# Side-chain changes in a minibinder against a Methylococcaceae protein

The target was a putative ATP-dependent zinc protease domain-containing protein from Methylococcaceae.

Target sequence: MKLHRIGIAFLLGLVSAVSSAGDAPKPRDKVVMGWLESVFLLPWNLRLTAKLDTGAKTSALHSDNIQRFNRDGREWVRFTLESEDDDKTVVVERPLERTVYIKERHKGSSKREVVTLTLCKNGREYQTEFTLVDRSNFNYPLLLGRSFLSDVAVVDAGETFVFKAEGDPCNQRGKGSATPVPSPADGRR

Starting binder sequence: QPFSAFDARRRFLRARRRLLGGREEEPAPRRLYQDFLNDFDALGDGAPAEPVYALFDRYYRRFRRLA

The two are predicted to dock like this:
Amino acid sequence: MKLHRIGIAFLLGLVSAVSSAGDAPKPRDKVVMGWLESVFLLPWNLRLTAKLDTGAKTSALHSDNIQRFNRDGREWVRFTLESEDDDKTVVVERPLERTVYIKERHKGSSKREVVTLTLCKNGREYQTEFTLVDRSNFNYPLLLGRSFLSDVAVVDAGETFVFKAEGDPCNQRGKGSATPVPSPADGRR
Amino acid sequence: QPFSAFDARRRFLRARRRLLGGREEEPAPRRLYQDFLNDFDALGDGAPAEPVYALFDRYYRRFRRLA
Repeated sequence: MKLHRIGIAFLLGLVSAVSSAGDAPKPRDKVVMGWLESVFLLPWNLRLTAKLDTGAKTSALHSDNIQRFNRDGREWVRFTLESEDDDKTVVVERPLERTVYIKERHKGSSKREVVTLTLCKNGREYQTEFTLVDRSNFNYPLLLGRSFLSDVAVVDAGETFVFKAEGDPCNQRGKGSATPVPSPADGRR
Repeated sequence: QPFSAFDARRRFLRARRRLLGGREEEPAPRRLYQDFLNDFDALGDGAPAEPVYALFDRYYRRFRRLA
């Protein structure tokens, strides 16, 4: 009577097989990304290298000449973004979402403006918030924190640039997304 | 002009692109670029200019050998 051992081995085999694909819980609808990735800021199709940093709560974007101003009874921010691929710059105007305080090692907290921008990654469009800061002495101009990553990505610490998206404004569908990104010259609706 | 790791990295990436002429995605250039990224990150943010330039010069010579 050796059939009972077949049942035991069969159960152990089923447990091993259950580890394969299916509806088992994993980070739902997240994409595996490297710890460094290219993204494109819309509507300028500005490609930047981003560090995907699970140790940071908030995203940060290297910016120059950050200035607040009022437009139509609302506070706005003007700032300059630098291209990585050439010597071009882009002057950007966005509504100020709020100001936050970020701890700095030797200065205590510093005040940072928050704006909403739209980015493309892997043919998909994301609208997310960035703190604006001078990161000229940092290795990468853009840091994506948990506020973005938690619903978007699983970060593979052993990989970089998993997606070859060099020229991917959301699959070349153009920059006419419905996201509210006013041009600097035509900030009115 | 104060040292900027951002600007130095931009100039290095352009020099690499000129050397490789569209071959950046071949296995050896791609692997070398991974090594570069890891070494650059290991310097830490805010590294002084000299070690950054030394690293970039070392890797530029390695990319030149692949070109």

All structures and binding outcomes were computed predictions, not measurements.

## 1. Design R10K

R10K changed the binder's Arg10, in helix 1, which formed salt bridges with target Glu82 and Asp87, hydrogen-bonded to the Ser83 backbone and lay against Glu84. Predictions suggested a binder about as potent as the start, which remained the incumbent. Lysine lost both bridges but still met Ser83 and Glu84 and bonded to the Asp86 backbone, so the bridges appeared dispensable.

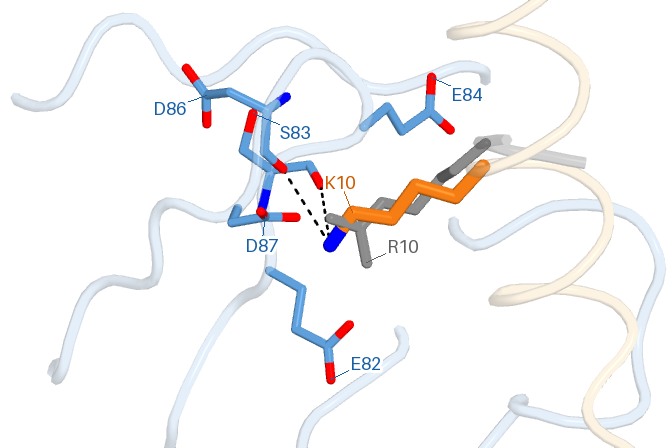
R10K, with the old side chain gray, the new one orange, and target Glu82, Ser83, Glu84, Asp86 and Asp87 blue. Here and below, any dashes link polar atoms that lie close in one sampled model; the text goes by what most predictions agree on, which may be fewer bonds.

## 2. Design R10S

R10S put serine in place of the same arginine, beside the target's acidic Glu82, Glu84 and Asp87. Following this change, predicted binding was reduced. The complex could not be modelled reliably, although serine was plausibly too short to rest against Glu84.

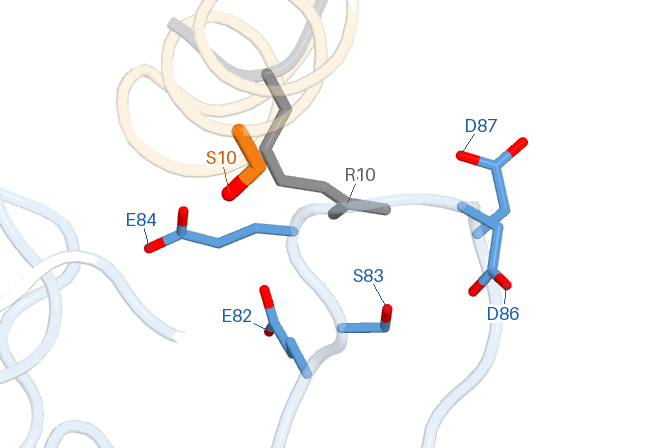
R10S beside target Glu82, Ser83, Glu84, Asp86 and Asp87.

## 3. Design A5P

A5P changed the first residue of helix 1, an alanine that shared a backbone hydrogen bond with target Ser136. Judged against the incumbent, it conferred improved predicted binding and was carried forward. Proline gave up that bond and nestled against target Asn137 and Phe138, while binder Phe6 gained a backbone bond to Phe138. The rigid ring probably organised the start of the helix against this loop.

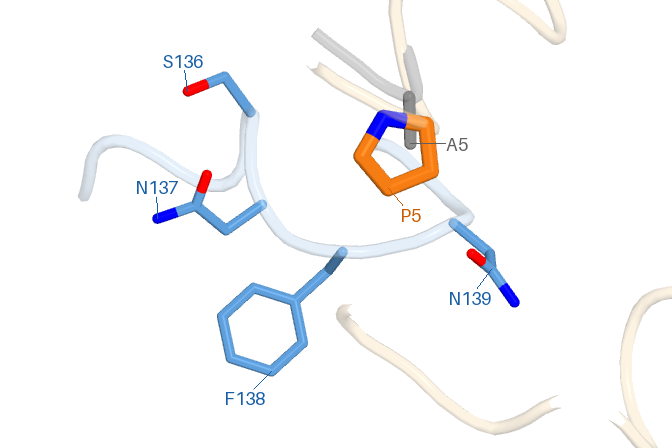
A5P beside target Ser136, Asn137, Phe138 and Asn139.

## 4. Design L13D

L13D replaced a helix 1 leucine that had no persistent target contact. The prediction was a large improvement, and this design became the incumbent. Aspartate made no lasting contact either, although binder Pro5 and Phe6 now reached target Asn139, and Phe6 also met Arg135. The helix may have settled differently, but direct contacts did not explain the gain.

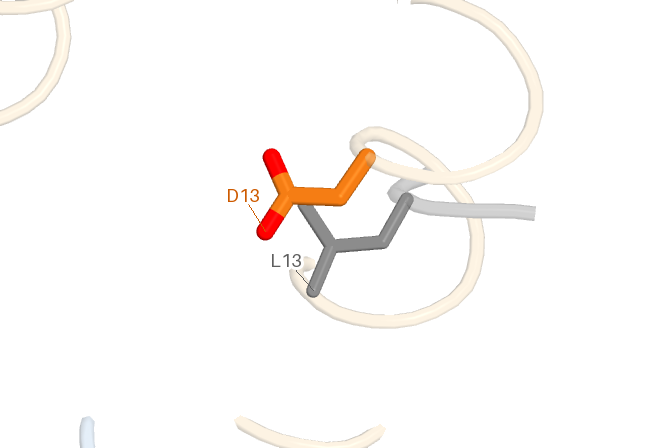
L13D, with no target residue near enough to draw.

## 5. Design P5R

P5R removed the proline resting on target Asn137, Phe138 and Asn139. Predicted binding went down sharply. Arginine touched Phe138 and Asn139 and restored the backbone bond to Ser136, but binder Ser4 and Phe6 both lost their packing against Ser136. A flexible residue apparently could not position its neighbours as proline had.

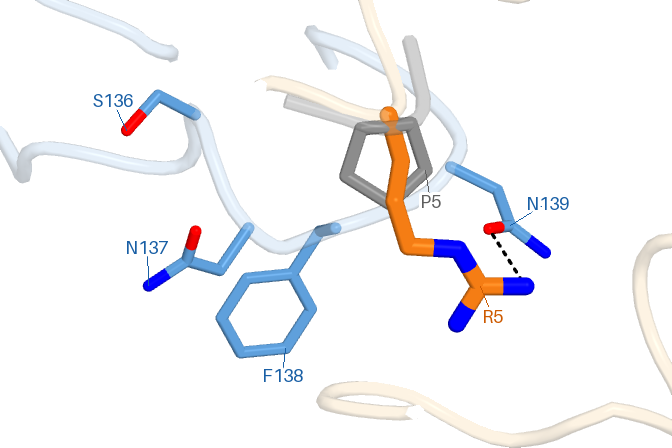
P5R beside target Ser136, Asn137, Phe138 and Asn139.

## 6. Design D7R

D7R reversed the charge of a helix 1 aspartate lying close to the target's likewise negative Glu82. The change was predicted to render the binder more potent and was retained. Arginine formed salt bridges with target Asp64 and Glu82 and a hydrogen bond with His62, most likely turning a repulsion into an attraction.

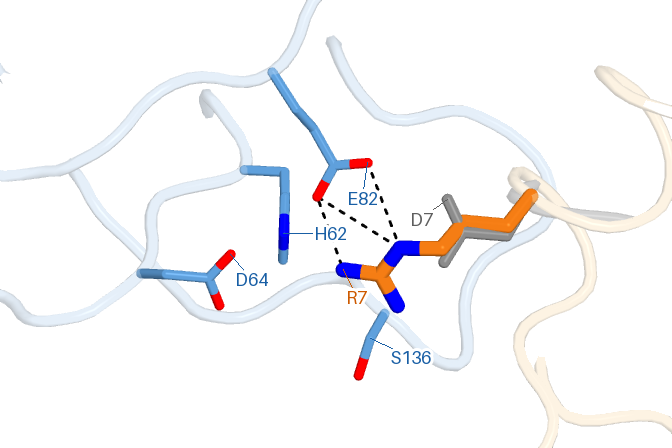
D7R beside target His62, Asp64, Glu82 and Ser136.

## 7. Design P5Y

P5Y put tyrosine where proline met the target loop from Asn137 to Asn139. Following the change, modelled binding was greatly reduced. Tyrosine made the backbone bond to Ser136 but leaned only on Asn137, and binder Ser4 lost its own bond to Ser136. As with arginine, greater size seemed no substitute for proline's constrained backbone.

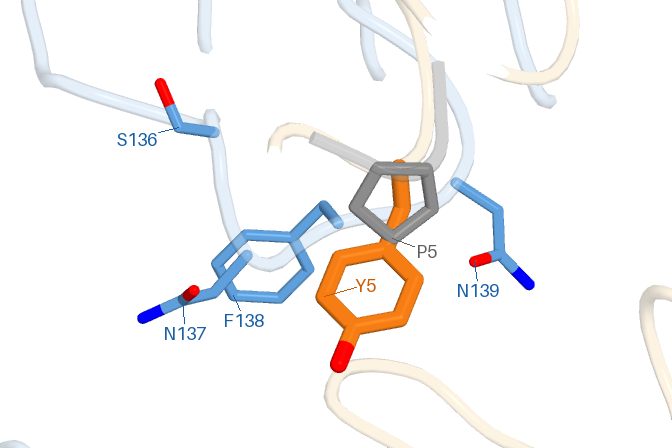
P5Y beside target Ser136, Asn137, Phe138 and Asn139.

## 8. Design Q34L

Q34L changed a helix 2 glutamine that only grazed target Glu159 and Thr160. Judged against the incumbent, it conferred essentially no change in predicted binding and was not kept. Leucine lay against Thr160, a contact presumably too peripheral to matter.

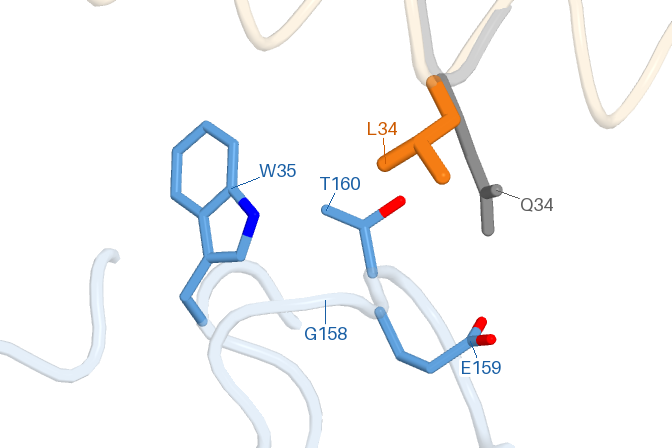
Q34L beside target Trp35, Gly158, Glu159 and Thr160.

## 9. Design F40N

F40N replaced a helix 2 phenylalanine that covered target Asn139 and Tyr140 and bonded to Asn139 through its backbone. The computed outcome was a severe impairment. Asparagine merely brushed Asn139, and binder Ser4 lost its hold on target Ser136. Removing the ring probably left a gap and loosened the fit along this loop.

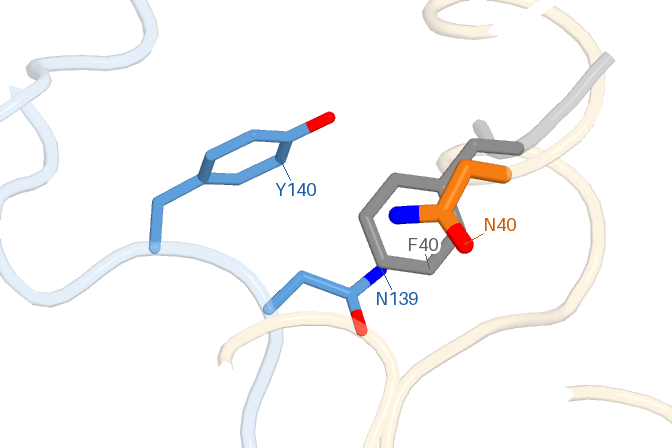
F40N beside target Asn139 and Tyr140.

## 10. Design R10L

R10L removed the charge of binder Arg10, which in the incumbent paired with target Glu82 and lay along Glu84. Predicted binding stayed about level, and arginine was retained. Leucine kept only the packing against Glu84. Together with lysine and serine, it suggested that this position needed enough aliphatic bulk more than a positive charge.

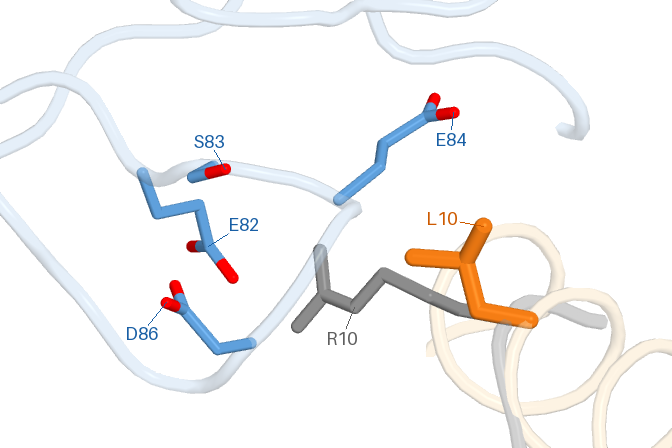
R10L beside target Glu82, Ser83, Glu84 and Asp86.

## 11. Design L37T

L37T shortened a helix 2 leucine that contacted target Trp35, Leu36, Thr160 and Phe161. The binder was predicted to be about equally potent, and the incumbent stood. Threonine reached only Trp35, while binder Asp41 gained a hydrogen bond to target Tyr140. Either that bond compensated or the lost packing had contributed little.

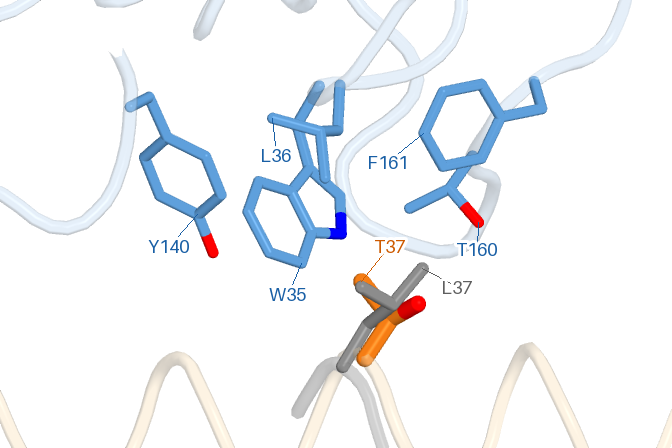
L37T beside target Trp35, Leu36, Tyr140, Thr160 and Phe161.

## 12. Design G44S

G44S added a side chain to a binder loop glycine whose backbone hydrogen-bonded to target Asn139. Afterwards, predicted binding was reduced. Serine held no stable contact with the target, perhaps because the bond required a backbone conformation that glycine adopts more easily.

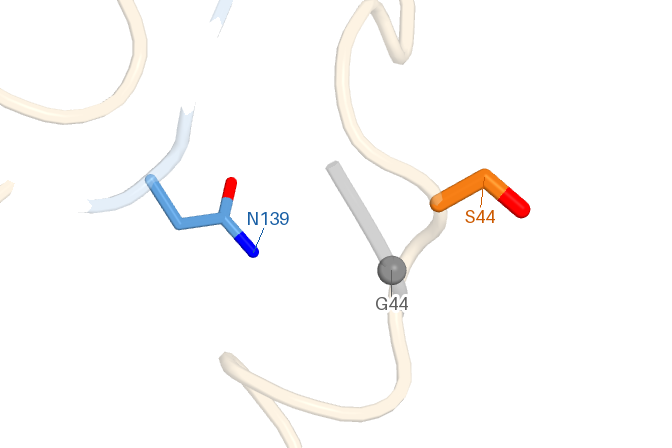
G44S beside target Asn139.

## 13. Design F40K

F40K placed lysine where the binder's phenylalanine lay over target Asn139 and Tyr140. Judged against the incumbent, it conferred greatly diminished predicted binding. Lysine touched and hydrogen-bonded to Asn139 but, like asparagine, missed Tyr140. Polar contact apparently could not replace a broad hydrophobic ring.

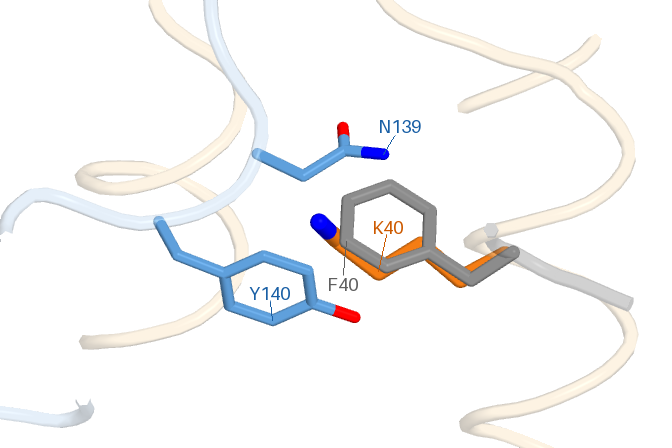
F40K beside target Asn139 and Tyr140.

## 14. Design E26D

E26D shortened a binder loop glutamate that had no sustained contact with the target. The predicted effect was negligible, and the change was dropped. Aspartate also stayed clear of the target, consistent with a conservative change outside the interface.

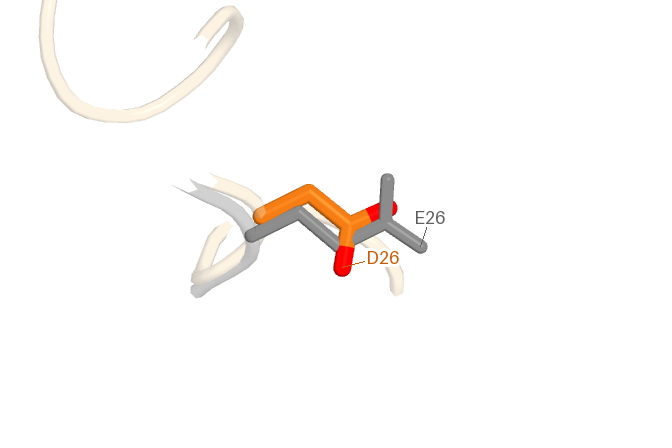
E26D, with no target residue near enough to draw.

## 15. Design G46H

G46H changed a binder loop glycine that shared a backbone hydrogen bond with target Asn137. Computed binding held roughly steady, so glycine remained. Histidine preserved that bond, added others to Asn137 and rested against Asn137 and Phe138. The contacts did not explain the lack of benefit, though the cost of displacing water may have offset them.

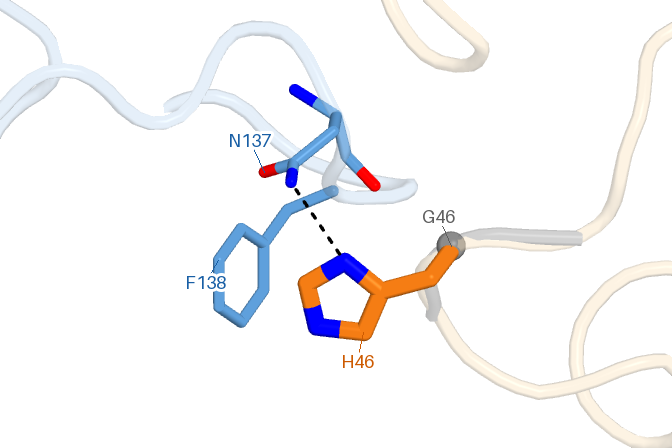
G46H beside target Asn137 and Phe138.

## 16. Design F6N

F6N replaced the helix 1 phenylalanine seated among target His62, Glu82, Arg135, Ser136 and the stretch from Phe138 to Pro141. The change was predicted to render the binder far less potent. Asparagine kept the backbone bond to Phe138 but packed only against Asn139 and Pro141, and binder Arg7 lost its links to target His62 and Asp64. The ring therefore seemed both to fill this site and to support neighbouring interactions.

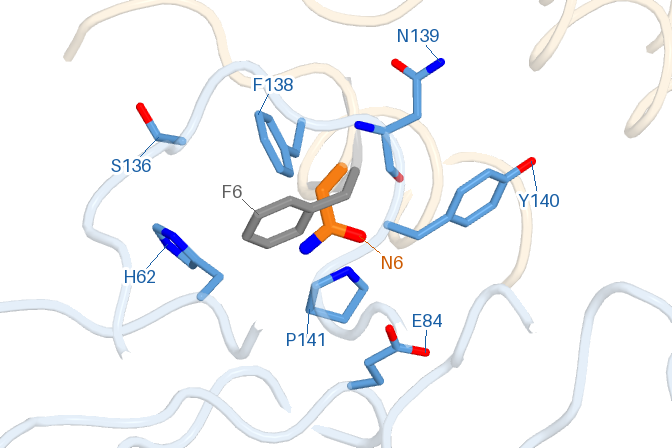
F6N among target His62, Glu84, Ser136 and Phe138 to Pro141.

## 17. Design L37W

L37W enlarged the binder leucine facing target Trp35, Leu36, Thr160 and Phe161. Following the change, predicted binding was essentially unaltered, and leucine was kept. Tryptophan left Thr160 and extended to target Thr49 and Tyr140, while binder Arg9 lost its packing against both and Phe40 its packing against Tyr140. The larger ring apparently took over surface that its neighbours had already covered.

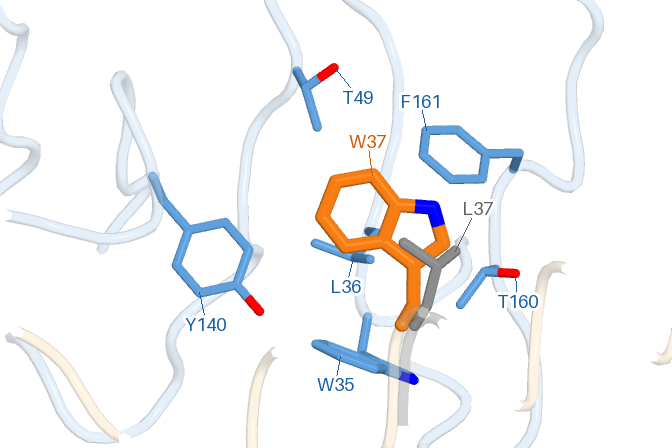
L37W beside target Trp35, Leu36, Thr49, Tyr140, Thr160 and Phe161.

## The final design and the target's preferences

The best design was A5P+L13D+D7R, predicted to bind far better than the start through a confidently modelled interface.

Final binder sequence: QPFSPFRARRRFDRARRRLLGGREEEPAPRRLYQDFLNDFDALGDGAPAEPVYALFDRYYRRFRRLA

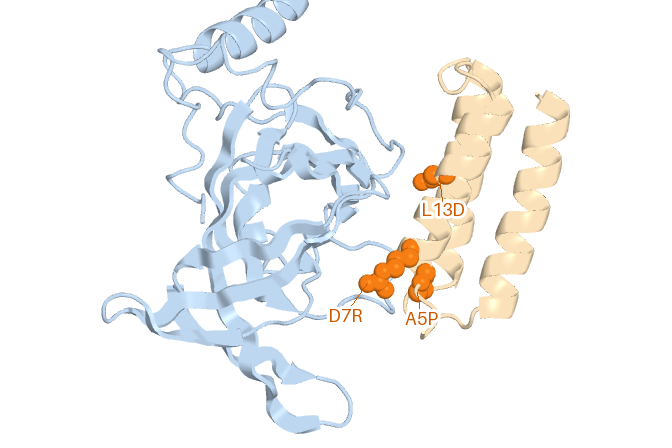
The final complex, with the target pale blue, the binder pale orange and the side chains that differ from the start as orange spheres.

The predictions favoured a binder fitted closely to the target loop from Arg135 to Pro141. Phenylalanines at binder positions 6 and 40 appeared to carry that interface, supported by proline at 5 and glycine at 44. Arginine at binder position 7 suited the target's acidic Asp64 and Glu82, whereas position 10 seemed to need only a side chain, charged or not, large enough to lie against target Glu84. Aspartate was strongly preferred to leucine at position 13, for reasons that remained unclear.

Binder positions 26, 34, 37 and 46 tolerated the changes tried, and extra contacts there brought no predicted gain. The predictions argued against polar replacements for either phenylalanine, large residues in place of Pro5, an acid facing target Glu82, and serine at binder position 10 or 44.